# Mutating a nanobody against a HigA antitoxin

The target is a HigA family addiction module antitoxin from unclassified Terasakiella.

Target sequence: MTQDIIRREDLHKIDFSDICDGGTLVPVHPGEIILEDFLKPLDMTPYRLAKELHVPVNRMTAIVNGERAVTVDTGMRLSKFFGTTVEFWLRLQNAYDMSVTKVDLSKITPCNETAIQ

Starting nanobody, numbered sequentially along the chain: QVQLQESGGGLVQAGESLRLSCAASGGTFRINLMGWFRQAPGKEREFVASILRSGVADYAMDFVKGRFTISRDNSKNTLYLQMNSLKPEDTAVYYCAAGGPAIRILSEEGYNYWGQGTQVTVSS

The two are predicted to dock like this:
Amino acid sequence: MTQDIIRREDLHKIDFSDICDGGTLVPVHPGEIILEDFLKPLDMTPYRLAKELHVPVNRMTAIVNGERAVTVDTGMRLSKFFGTTVEFWLRLQNAYDMSVTKVDLSKITPCNETAIQ
Amino acid sequence: QVQLQESGGGLVQAGESLRLSCAASGGTFRINLMGWFRQAPGKEREFVASILRSGVADYAMDFVKGRFTISRDNSKNTLYLQMNSLKPEDTAVYYCAAGGPAIRILSEEGYNYWGQGTQVTVSS
């Protein structure tokens, strides 16, 4: 039980009925969205997408498998090809990163006006 | 066949808010791509916002930034558009749309099904 990523096919097992717009509460990797919401409905492979985006095939397969982030560069290519804003892909990646990033903040003291002088 | 019915339009004063609803019913039970478009008098129909079943949304950057919020309730098959700080230039017929593959989501070509539209009129 070490799964940090919720796959799209498992979404029906989680109650999303009141999840707010644009702020995903489910830590879904952008690669899952590419695969399930874009590629599968088009009957398109990650290989074909990599060719269409002019990126290495192993980059695309790693993204789809949740092993590699969607960078700004890849996001721009996706936005052109699929007809989205580039911000669409960047928000997806940021939401995922926020959901899985763990940072020990206990040694950081909030800045306050007394300390700044 | 998928049927879309908009509601919630009407006449409001500038600065007020409206919430539009779109109920989806018919053949295809689980619709992935849904969106809102609008058409002002004498203008082409334009993209407002779209949302996937996953809850991931996209917005037109120019006129909706920060004022409109798209959402959906998959259990009710209902799409929403919350419109805040309305301006007279937001006056238009607002159309609910639903489509097939998530491709060309910023254009009408990405959507196969359309509602009849609901009028939103914002007076100054």

All structures and outcomes here are a structural model's predictions, plausible but untested by experiment.

Trial 1. The nanobody takes four mutations: S54Y, D58W, A102I and L106T. In CDR2, S54 grazes target R8 and D37, while D58 hydrogen-bonds to target T85, rests against F88 and forms a salt bridge with R91. In CDR3, A102 touches target F38, and L106 lies along target G83 to T85. The variant underperforms the starting design in silico, and the model cannot place it reliably. Losing the aspartate's polar bonds is a plausible cause, though any of the four changes could contribute.

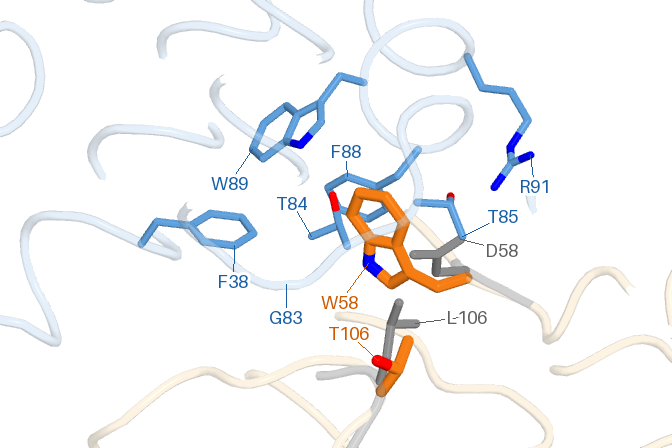
D58W and L106T overlaid on the earlier pose near target T85, F88 and R91, with old side chains gray, new ones orange and target residues blue. In every panel, a dashed line is a polar contact in that particular model; the discussion ignores those that don't recur across predictions.

Trial 2. D58K, on its own, reverses the charge of the residue that meets target T85 and R91. In silico it underperforms the incumbent, the best design so far, which is still the starting one. No dependable pose emerges. Lysine would put a positive charge beside the target's arginine and cannot accept hydrogen bonds from the threonine, so it probably forfeits both interactions.

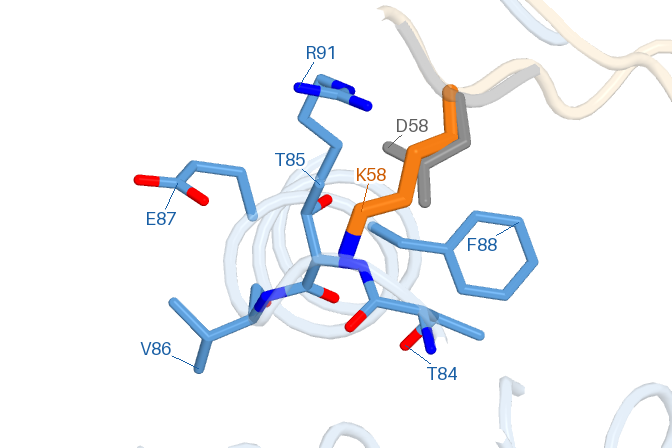
D58K overlaid on the earlier pose, with target T85, E87, F88 and R91.

Trial 3. G55E, I103E and I105V come together. Binder G55 has no steady partner, I103 leans on target L42, and I105 sits against target T84. This combination underperforms computationally, leaving its placement uncertain. A carboxylate may be unwelcome beside leucine, and valine may fall short of the threonine, but the effects cannot be separated.

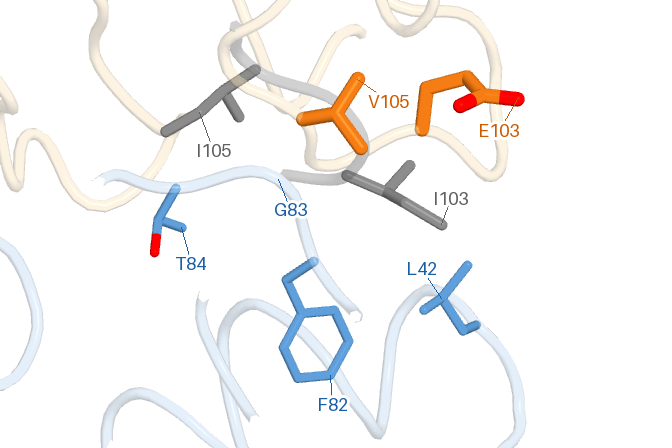
I105V and I103E beside target L42, F82, G83 and T84.

Trial 4. L52A trims the CDR2 leucine that rests against target D37. The model has it underperforming the incumbent and finds no convincing way to seat it. A lone methyl group probably leaves a gap where leucine reached the target helix.

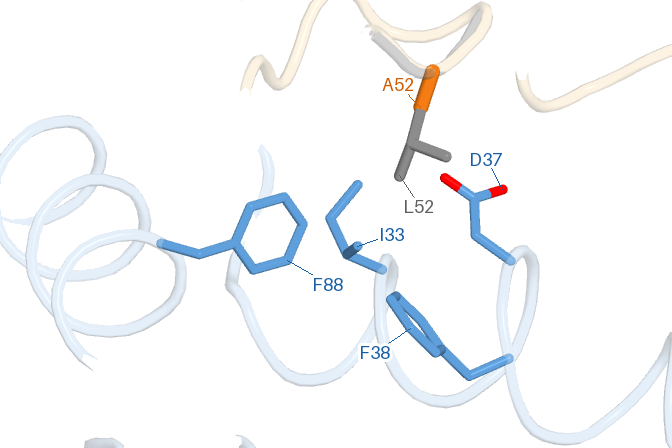
L52A overlaid on the earlier pose, facing target I33, D37, F38 and F88.

Trial 5. S54Y is now tried alone, replacing the serine that brushes target R8 and D37. The result underperforms in silico, with no trustworthy contacts to inspect. The aromatic ring may need more room than this turn of CDR2 offers.

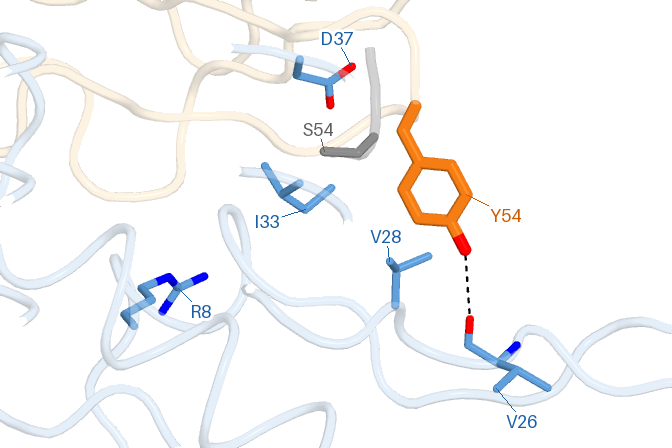
S54Y near target R8, I33 and D37.

Trial 6. D58N swaps the carboxylate facing target T85 and R91 for a neutral amide of nearly the same shape. It underperforms in the calculation, and its pose is unresolved. Asparagine can hydrogen-bond but cannot form a salt bridge, so together with D58K this suggests that the negative charge itself matters.

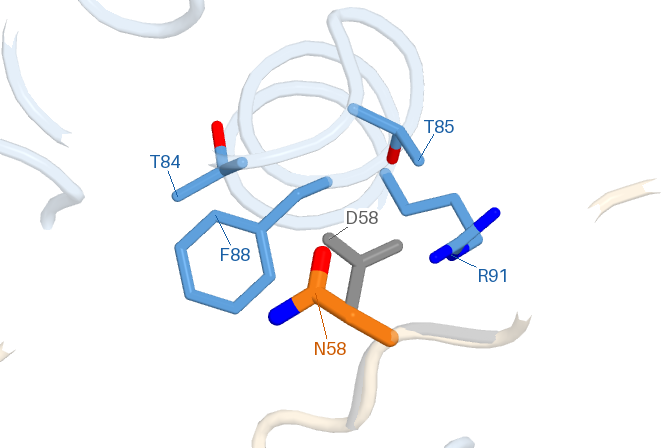
D58N overlaid on the earlier pose, with target T84, T85, F88 and R91.

Trial 7. L52I, I105R and L106I alter three nonpolar binder residues, which touch target D37, T84 and the G83 to T85 loop, respectively. Against the incumbent, the trio underperforms in silico and yields no clear binding arrangement. Isoleucine branches closer to the backbone than leucine, and arginine brings length and charge, so any of them might disturb the fit.

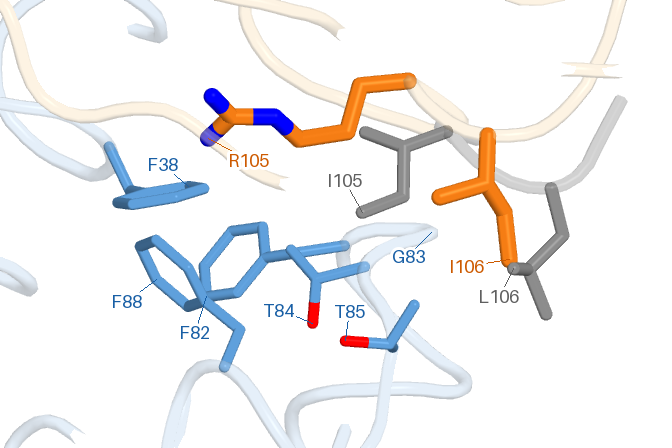
I105R and L106I alongside target F82, G83, T84 and T85.

Trial 8. The mutations are N32M, L52V and G55A. Binder N32, in CDR1, skims target D37, L52 presses on the same residue, and G55 has no lasting contact. The modelled variant underperforms and cannot be positioned with any certainty. Shortening residue 52 may be costly, as it is with alanine, though valine is not tested alone.

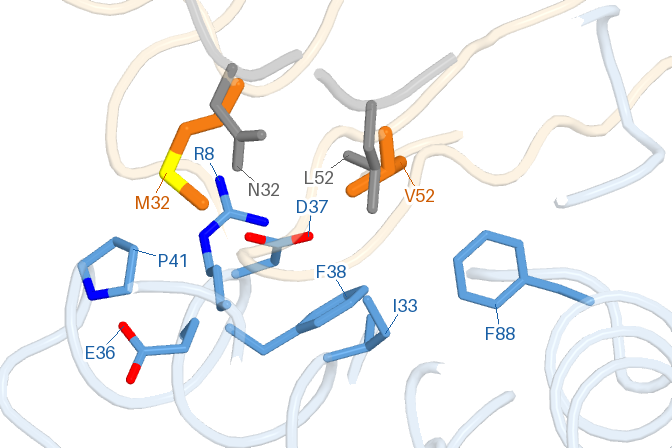
L52V and N32M overlaid on the earlier pose near target D37, F38 and P41.

Trial 9. G55S adds a small polar side chain at a CDR2 position with no regular target contact. In silico, it performs about level with the incumbent. The serine finds no steady partner either, although the pose shifts and binder N32 gains a hydrogen bond to the backbone of target D37. That bond brings no evident advantage, and the starting design stays.

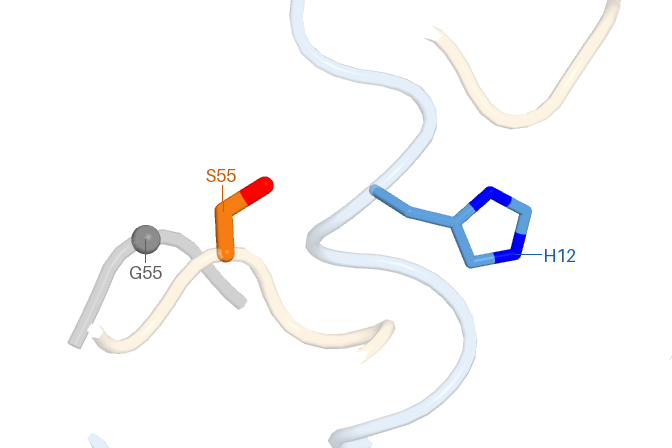
G55S with target H12.

Trial 10. N32E, V56A and R104G span all three CDRs. Binder N32 lightly touches target D37, V56 nestles against target F88 and L92, and R104 shares a backbone hydrogen bond with target F82. This set outperforms the incumbent in silico, and all three mutations carry forward. In a shifted pose, E32 lies against target D37 and P41, A56 still touches target F88, and binder S54 gains a backbone hydrogen bond to target D37. G104 keeps the bond to F82, which needs no side chain. Smaller residues at 56 and 104 may let the loops settle better, offsetting the like charges of binder E32 and target D37, but no single mutation can claim the gain.

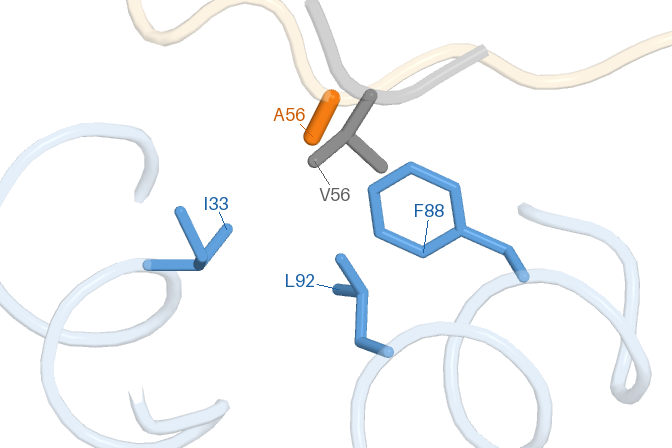
V56A beside target I33, F88 and L92.

Trial 11. I103Q puts a polar amide in place of the CDR3 isoleucine that touches target L42. The variant outperforms computationally and becomes the incumbent. Q103 itself has no steady contact, and the pose moves again. Binder L52 reaches target F88, and binder R72 makes a backbone hydrogen bond with target C20. On the other hand, binder K65 nears the similarly charged target R91, while A102 and G104 lose their holds on target F38 and F82. These mixed changes do not clearly explain the improvement.

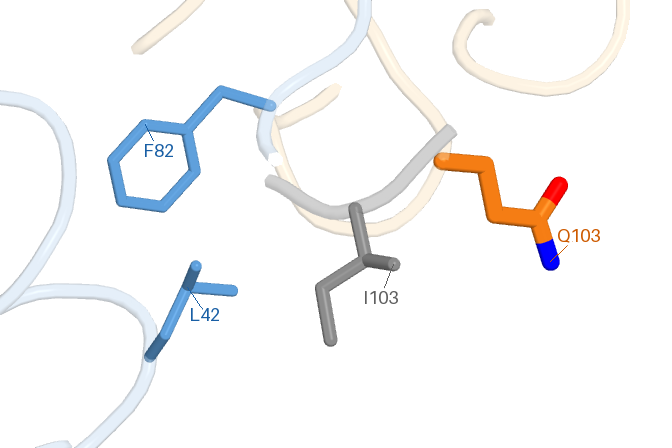
I103Q with target L42 and F82.

Trial 12. L52H, R53S, D58Y and L106I are applied together. Binder L52 now sits among target D37, F38 and F88, and R53 grazes D37. Binder D58 still engages target T85 and R91, while L106 covers target G83 to T85. The variant underperforms by a wide margin in silico, with no reliable pose. Losing the charge at 58 is a likely contributor, given trials 2 and 6, and histidine may suit the nonpolar contacts at 52 poorly.

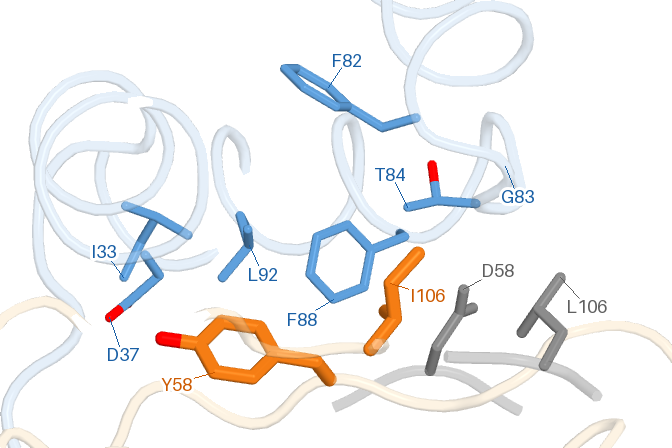
D58Y and L106I with target D37, G83, T84 and F88.

Trial 13. This trial combines E32Q, L52I, S54Q and G104N. Binder E32 and L52 both rest on target D37, S54 hydrogen-bonds to it, and G104 only just reaches target F82 and G83. In silico, the design heavily underperforms the incumbent, and the model cannot settle on a complex. Any relief from removing the charge at 32 is apparently outweighed, perhaps by a poorer fit around D37 or by lost flexibility at 104.

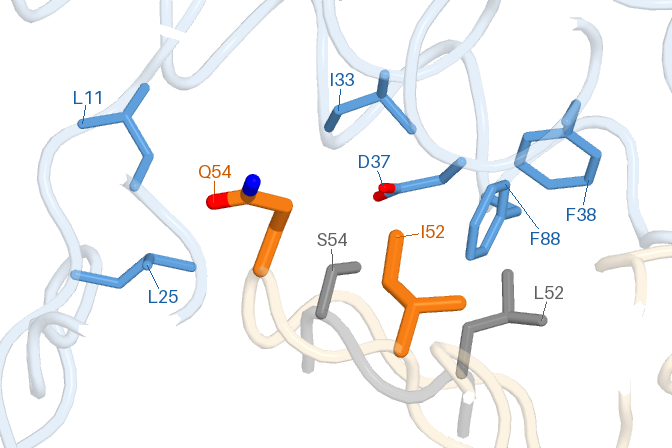
S54Q and L52I near target I33, D37, F38 and F88.

Trial 14. Next come L52I, R53H, D58S and G104L. Binder L52 and R53 meet target D37, D58 pairs with target T85 and R91, and G104 brushes target F82 and G83. The computed result underperforms badly and offers no firm placement. Serine cannot replace the salt bridge, which probably accounts for part of the loss. L52I has now appeared in three underperforming variants, though never alone.

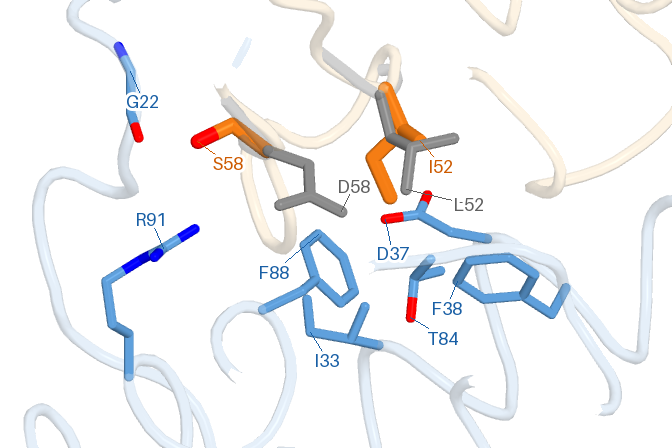
D58S and L52I overlaid on the earlier pose near target D37, F38, F88 and R91.

Trial 15. G99A, G100Y, P101K and L106M all fall in CDR3. Neither glycine has a steady contact, P101 touches target F38, P41 and L42, and L106 lies over target G83 to T85. This variant outperforms the incumbent in silico, and all four mutations are kept. A99 has no regular partner, Y100 grazes target P41, and K101 rests on target L42. M106 covers the same loop as the leucine and restores a backbone hydrogen bond to target G83. As the pose shifts, binder R53 gains a backbone bond to target D37, and A102 and G104 recover target F38 and F82. The contacts acquired in trial 11 disappear, including the like-charge approach to target R91. A better-seated CDR3 may explain the gain, but the credit belongs to the group.

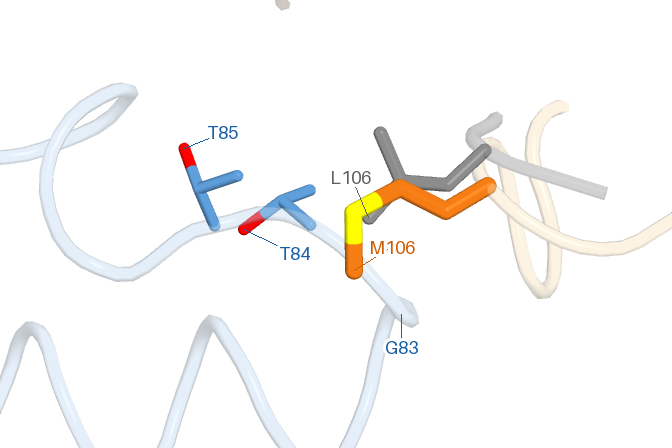
L106M against target G83, T84 and T85.

The trial 15 design is the best overall and far outperforms the start in silico. It carries N32E, V56A, G99A, G100Y, P101K, I103Q, R104G and L106M, and the model is confident in its interface.

Final sequence: QVQLQESGGGLVQAGESLRLSCAASGGTFRIELMGWFRQAPGKEREFVASILRSGAADYAMDFVKGRFTISRDNSKNTLYLQMNSLKPEDTAVYYCAAAYKAQGIMSEEGYNYWGQGTQVTVSS

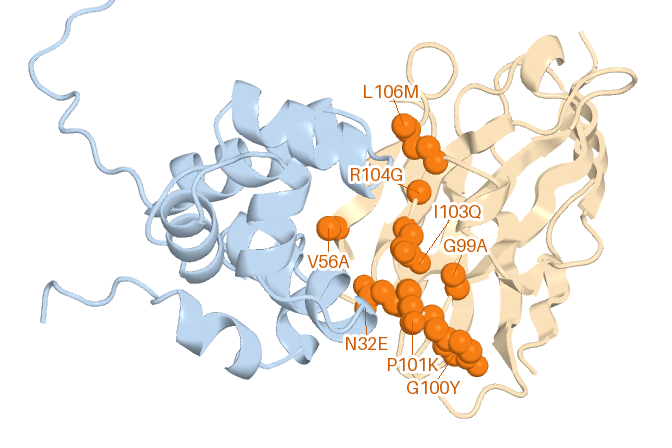
The final complex, with the target pale blue, the binder pale orange and side chains that differ from the start as orange spheres.

So what does this target want from a binder? In CDR2, the predictions favor aspartate at 58, accepting hydrogen bonds from target T85 and pairing with target R91, which the backbone of binder A57 also holds. They favor leucine at 52 against target D37 and F38, and a small hydrogen-bonding serine at 54 beside D37. Alanine at 56 suffices to touch target I33 and F88, and CDR1 glutamate at 32 is tolerated against target D37 and P41.

In CDR3, the predictions favor backbone hydrogen bonds from binder 104 to 106 to target F82 and G83, with nonpolar side chains at 105 and 106 covering target T84. Binder A102 meets target F38, while K101 and Q103 both end up against target L42, so long polar side chains can serve there. Of the retained mutations, only I103Q is supported by a trial of its own. The clearest things to avoid, according to the model, are neutralizing or reversing the charge at 58, cutting back the leucine at 52, and placing a bulky ring at 54.